Engineer: The target is an archaeal B12 binding domain protein, possibly just one domain of it.

Target sequence: MTSVLLIYPYFNNPHNRSSFRFPPLGLGYIAASLRNAGYDVDILDCTFMKREEALKKAKLAGADVVGIYSIVTMRNDSILFARHLRDSCGLLIAGGPLPSCDPVSFVNDFDVVVKGEGEHAMLELLGAYESGNDLQSVQGIVYRKRDNDRAKFSQNHAY

Starting minibinder: MSKEERKLMYAYLIEESIIELINLEKDYREAKKNPDSSEEFIELLAEAIEDAKQLIVFLKRLL

Co-folded model of the target and the binder:
Amino acid sequence: MTSVLLIYPYFNNPHNRSSFRFPPLGLGYIAASLRNAGYDVDILDCTFMKREEALKKAKLAGADVVGIYSIVTMRNDSILFARHLRDSCGLLIAGGPLPSCDPVSFVNDFDVVVKGEGEHAMLELLGAYESGNDLQSVQGIVYRKRDNDRAKFSQNHAY
Amino acid sequence: MSKEERKLMYAYLIEESIIELINLEKDYREAKKNPDSSEEFIELLAEAIEDAKQLIVFLKRLL
Repeated sequence: MTSVLLIYPYFNNPHNRSSFRFPPLGLGYIAASLRNAGYDVDILDCTFMKREEALKKAKLAGADVVGIYSIVTMRNDSILFARHLRDSCGLLIAGGPLPSCDPVSFVNDFDVVVKGEGEHAMLELLGAYESGNDLQSVQGIVYRKRDNDRAKFSQNHAY
Repeated sequence: MSKEERKLMYAYLIEESIIELINLEKDYREAKKNPDSSEEFIELLAEAIEDAKQLIVFLKRLL
């Protein structure tokens, strides 16, 4: 059974001005959708953790697939997690509003960017991953081919 | 989005990114003093600090 870790790399601190920060609804929907399809899914919410502890817990999870949420104010931590986990999982995915807007800047540290809402794209992507199939048919992703430095776009699920 | 709304959004993002840079720098200093912190963690923080500085420069250009 393929294991999936979804990371919300938000670290609460006393200087944060986002007093009404909520977990992203999309992470919960993606987790439910993947569990429904038979995947073993955990969410790592970093909000009340120290940074080094969260990194250790993420690596100790030993997940086959890691998805990391990002927005502008979480970009640095999302990439920090990616660099820490790059050699520890089989597939490293970026998602959220920032990777959707600027996928090219994420493909240096991630295997795949999932654009948009993500539930359908994640299911197709994980199906291709488990089957060893080419990612070219998966809609709504951006990935960098191993033998070619140019990013390759697939149409997102919104088409 | 109006020009005024866009300016406020970038100002907010810059302020929040500076706060995150300060937090990363604090964690870096603490990790350097902590014998239990790994060298990998210290290197990751150094890279994140550099990335954060570049992001702030980029956001300021969008104002």

Analyst: Every structure and change in binding discussed here is computed, and none is measured.

Engineer: Tell me plainly whether F41W in the binder helps or harms binding.

Analyst: It harms predicted binding badly. F41, in the binder's second helix, rests against the target's R51, E52 and L55. With tryptophan there, the complex cannot be modelled reliably. The larger double ring may not fit the space that phenylalanine occupies. The starting design remains the reference.

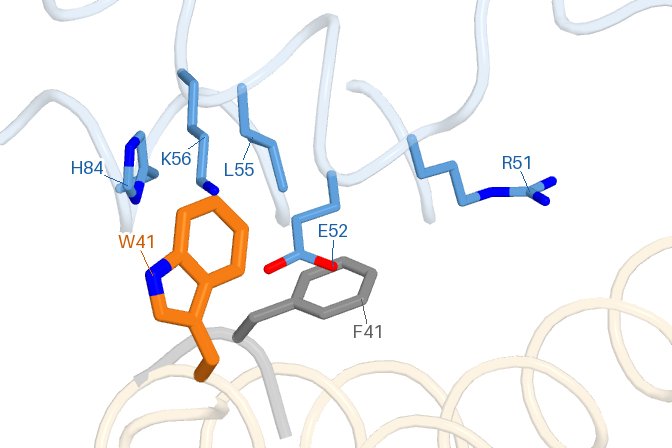
F41W beside the target's R51, E52, L55, K56 and H84, with the old side chain gray, the new one orange and target residues blue. Each close-up shows one of several predicted models, with close polar atoms joined by dashes; the description keeps to bonds found in a majority of the models.

Engineer: Is L24I/A48V an upgrade?

Analyst: Yes, a predicted upgrade, and it becomes the reference. In the first helix, I24 lies against the target's R51 just as leucine does. In the second, alanine at 48 only grazes the target's N76 and L80, whereas valine sits firmly against both.

The binder also gains contacts from N23 to the target's N13 and from L45 to its L80, while losing E40's hydrogen bond to the target's H84 and L59's contact with its V72. Valine plausibly fills a gap, but the mutations arrive together, so neither can take the credit alone.

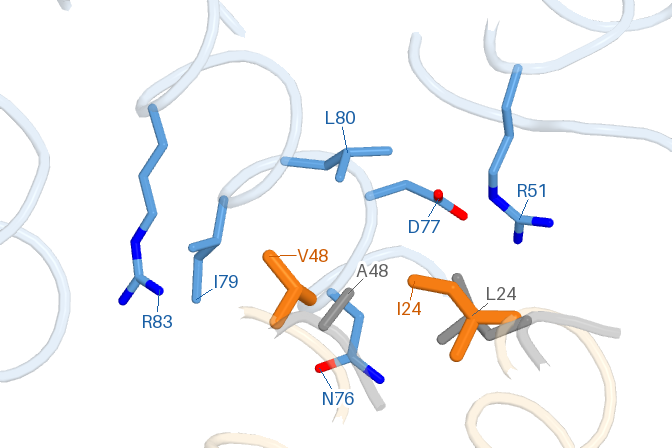
L24I/A48V with the target's R51, N76, D77, I79, L80 and R83.

Engineer: Rank D51N against the reference: which binds the target more strongly?

Analyst: The reference is predicted to bind far more strongly. The binder's D51, in the second helix, forms a salt bridge with the target's R83. Asparagine is almost the same size but uncharged, and it merely brushes the target's I79 and R83. Since the shape changes so little, the negative charge is probably what matters.

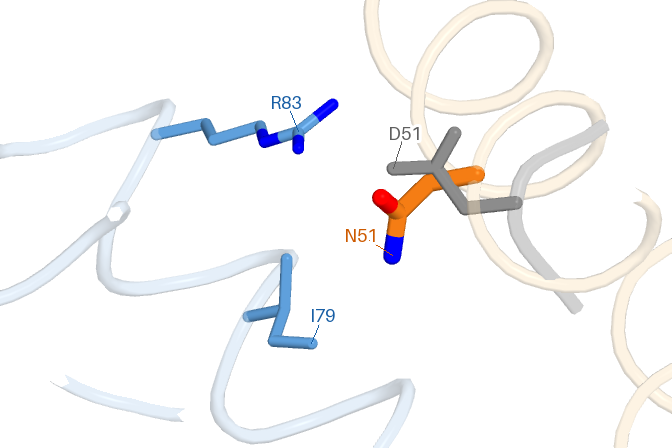
D51N with the target's I79 and R83.

Engineer: Would the L44S variant be preferred for engaging the target?

Analyst: No, the reference is expected to bind much better. L44, on the binder's second helix, nestles among the target's L80, R83 and H84, and the serine variant gives no trustworthy bound structure. Serine is small and polar, so it likely leaves that surface uncovered. It also supports a helix less well than leucine does.

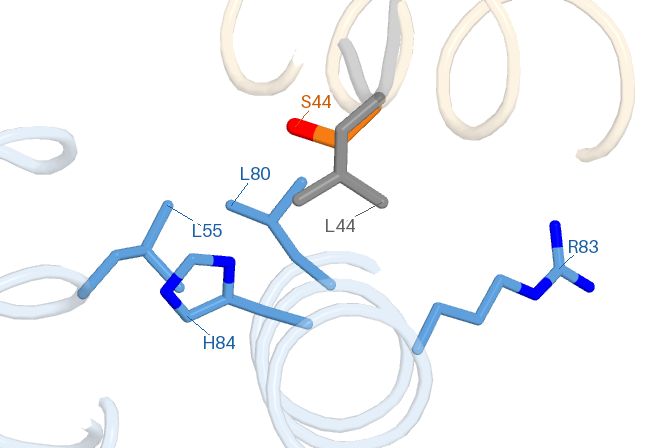
L44S, overlaid on the earlier design's pose, with the target's L55, L80, R83 and H84.

Engineer: Say what F41W does to the interaction now that the binder carries I24 and V48.

Analyst: It loosens the predicted interaction severely. Phenylalanine still meets the target's R51, E52 and L55 in this reference, and tryptophan again leaves the binder's placement uncertain. The same result in both backgrounds suggests a local problem with the bigger ring.

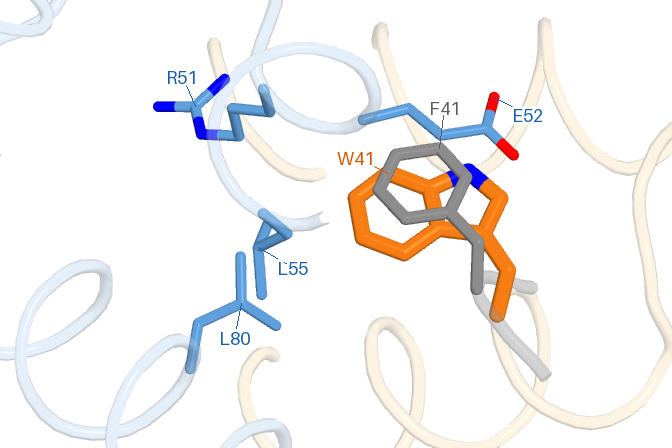
F41W with the target's R51, E52, L55 and L80.

Engineer: Does F41Q help or harm?

Analyst: It does great harm in the prediction, with no dependable complex emerging. Glutamine is flexible and polar, and offers no flat, nonpolar face to the target's L55 or the carbon portions of its R51 and E52. Excess bulk cannot explain this result, so the site seems to need both the shape and the hydrophobicity of phenylalanine.

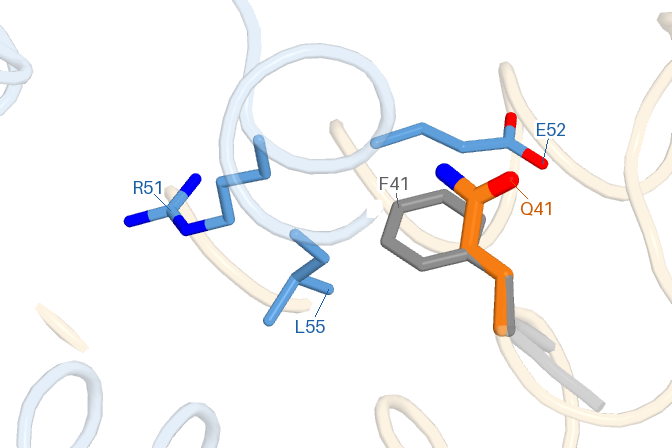
F41Q, overlaid on the earlier design's pose, with the target's R51, E52 and L55.

Engineer: Is E16K/S37F an upgrade?

Analyst: No, a steep predicted downgrade. In the reference, E16 of the first helix touches the target's T73, and S37 in the binder's loop hydrogen-bonds to the target's E52. The variant has no reliable docked arrangement. Lysine reverses a charge near the target's R17, and phenylalanine cannot make serine's hydrogen bond. Either or both could be responsible.

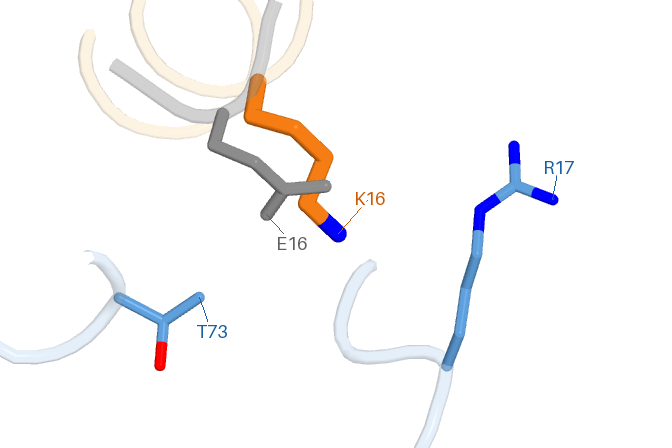
E16K, overlaid on the earlier design's pose, with the target's R17 and T73.

Engineer: Which binds more strongly, L62K or the reference?

Analyst: The variant appears stronger in the prediction, so K62 is carried forward. This position is near the end of the binder's second helix, and neither leucine nor lysine keeps a consistent contact with the target. Lysine may suit a solvent-facing spot better, but the contacts do not explain the gain.

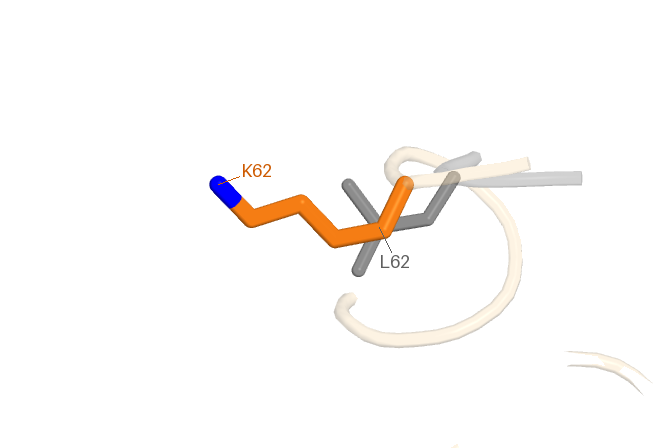
L62K, with no target residue near enough to be drawn.

Engineer: Would D27N/F41E be preferred over this reference?

Analyst: No, the reference is predicted to bind far better. D27, in the binder's first helix, lies along the target's R51 and forms a salt bridge with it, while F41 also touches that arginine. The variant cannot be placed with any certainty. Asparagine removes the bridging charge, and glutamate replaces a nonpolar ring with an acid near the target's E52. Other changes at 41 are damaging on their own, so the cost of D27N remains unknown.

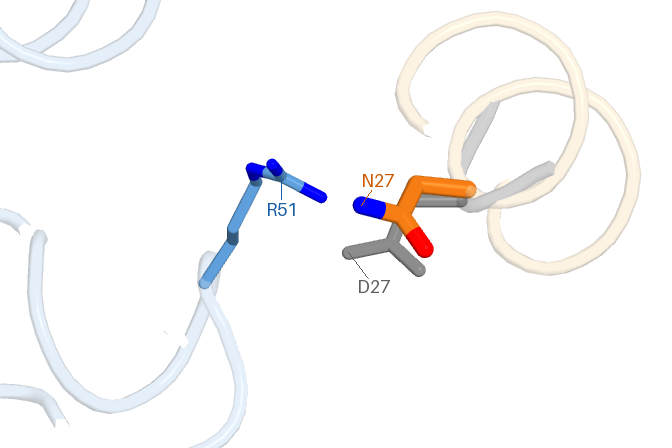
D27N, overlaid on the earlier design's pose, with the target's R51.

Engineer: What does E20D/E47K do to the interaction?

Analyst: Nothing notable; the modelled interaction holds, and the reference stays. The binder's E20, in the first helix, touches the target's T73 and hydrogen-bonds to its N76. The shorter aspartate keeps that bond, loses T73 and sits near the target's negatively charged D77.

In the second helix, E47 lies against the target's R83 in a salt bridge, whereas lysine hardly reaches it. Unless the mutations offset each other, this bridge seems much more dispensable than the one from the binder's D51.

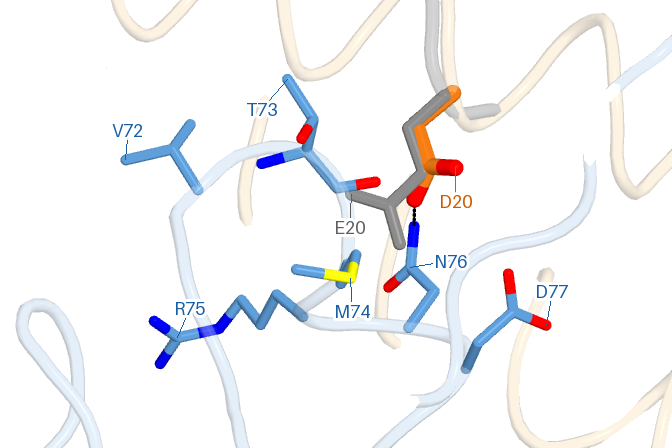
E20D with the target's V72, T73, M74, R75, N76 and D77.

Engineer: Plainly, does K26Q help or harm?

Analyst: Neither, really, in the prediction, and it is not kept. K26 in the binder's first helix has no lasting contact with the target, and glutamine only skims the target's H15. Exchanging polar side chains at the rim probably buries too little to matter.

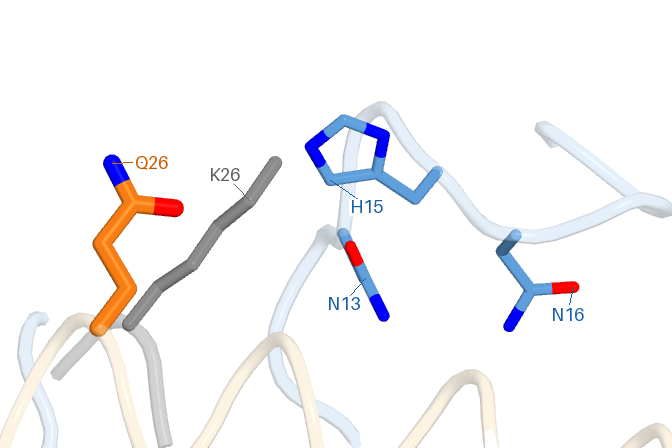
K26Q with the target's N13, H15 and N16.

Engineer: Is S37H an upgrade?

Analyst: No, more of a predicted sidegrade, so serine stays. Histidine preserves the binder loop's hydrogen bond to the target's E52 and also leans against that residue, while the binder's E20 loses its bond to the target's N76. Position 37 apparently accepts a ring that can still donate a hydrogen bond, though with no net benefit.

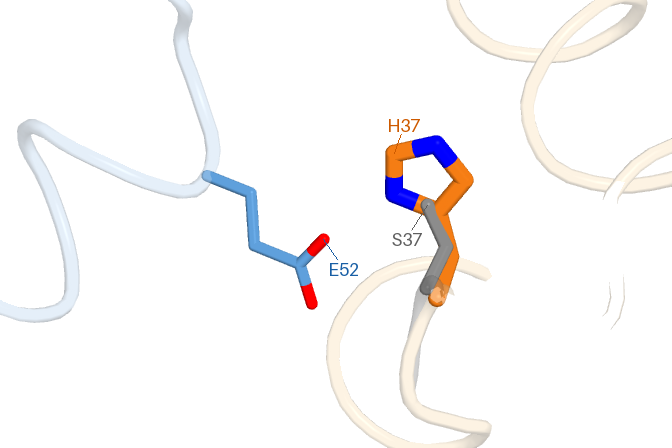
S37H with the target's E52.

Engineer: How does L55Y in the binder rank against the reference?

Analyst: The variant is predicted to bind more strongly and becomes the reference. Leucine and tyrosine at this second-helix position both rest against the target's R75, but an aromatic face can pair favorably with arginine's flat, charged end.

The surroundings change too. The binder's V48 now reaches the target's I79, and its D51 gains a salt bridge to the target's R75, although it also comes near the target's acidic D109. The binder's E20 loses its bond to the target's N76. The gain may reflect better seating of this stretch of helix as well as the ring itself.

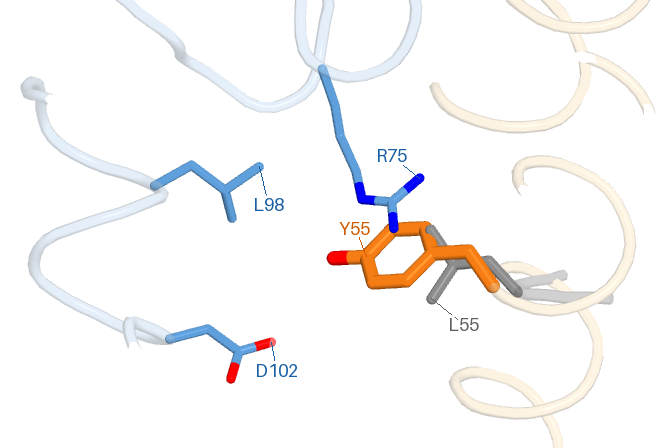
L55Y with the target's R75, L98 and D102.

Engineer: Would E20S be preferred for engaging the target?

Analyst: No; neither is expected to bind better, and E20 stays. In this reference the binder's glutamate hydrogen-bonds to the target's N13 and touches its T73, but lies near its like-charged D77. Serine gives up those contacts, removes the repulsion and bonds to the target's N76. The gains and losses may cancel, which fits the apparent tolerance of aspartate here.

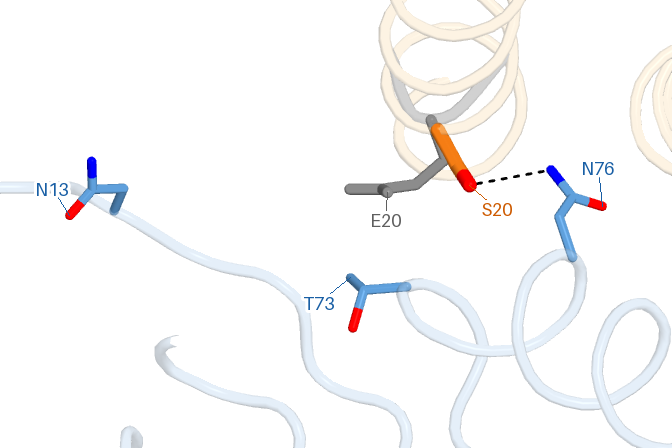
E20S with the target's N13, T73 and N76.

Engineer: Say what I24Q/F41H does to the interaction.

Analyst: It loosens the predicted interaction greatly. The binder's I24 lies against the target's R51, whereas glutamine only glances off the target's N76, D77 and L80. Histidine at 41 keeps contact with the target's E52 but loses R51 and L55.

The binder's N23 also loses a hydrogen bond to the target's R51, and its E16 leaves the target's T73. Relief of the repulsion between the binder's E20 and the target's D77 does not make up for this. Polar replacements seem to undo the packing around R51, though their shares of the loss cannot be separated.

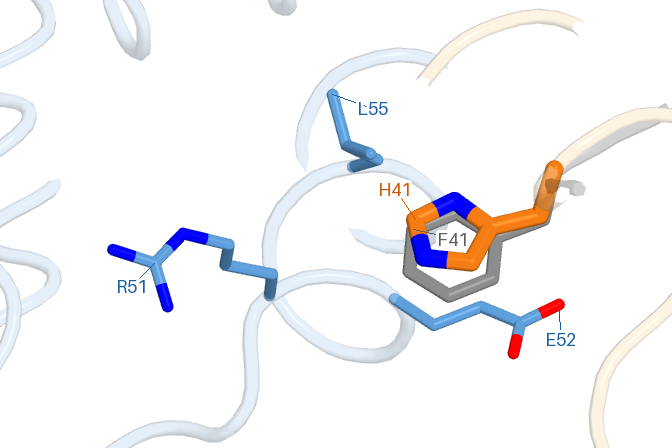
F41H with the target's R51, E52 and L55.

Engineer: Does I19E help or harm?

Analyst: Neither; predicted binding is about the same, and isoleucine stays. I19 in the binder's first helix only just reaches the target's R17. Glutamate could in principle pair with that arginine, but it forms no persistent contact. Having an opposite charge nearby does not guarantee a salt bridge.

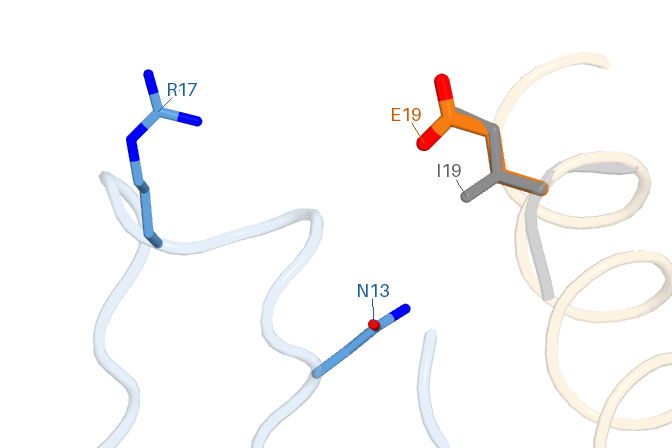
I19E with the target's N13 and R17.

Engineer: Which design is best overall?

Analyst: The one carrying L24I/A48V/L55Y/L62K. It is predicted to bind far better than the starting design, and its interface is modelled with confidence.

Final sequence: MSKEERKLMYAYLIEESIIELINIEKDYREAKKNPDSSEEFIELLAEVIEDAKQYIVFLKRKL

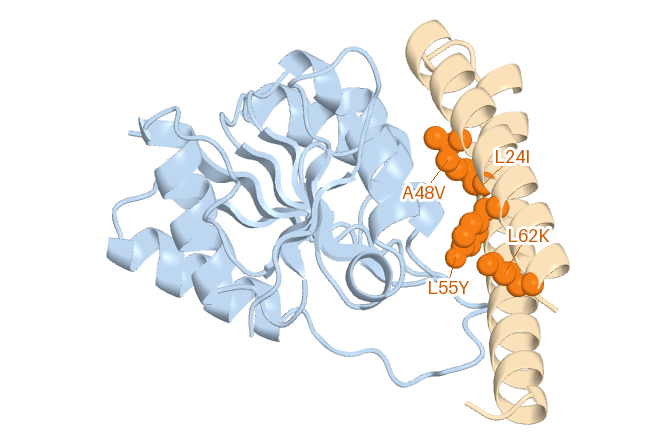
The whole final complex, with the target pale blue, the binder pale orange and side chains that differ from the start as orange spheres.

Engineer: What does this target want from a binder?

Analyst: The predictions favor a hydrophobic strip on the binder's second helix: phenylalanine at 41 against the target's R51, E52 and L55, and leucine at 44 against its L80, R83 and H84. Valine at 48 extends the strip over the target's N76, I79 and L80, though its benefit is seen only together with I24. They also favor aspartate at 51, bridging the target's R75 and R83, and tyrosine at 55 against that R75.

Around this core, the best design meets the target's R51 with I24 and D27, and its E52 with a hydrogen-bond donor at 37, though their individual importance is less certain. Lysine is favored at binder position 62 for unclear reasons, while 19, 20, 26 and probably 47 tolerate the changes tried.

The predictions argue against a larger or polar side chain at binder position 41, a small polar one at 44, losing the charge at 51, and the combination E16K/S37F.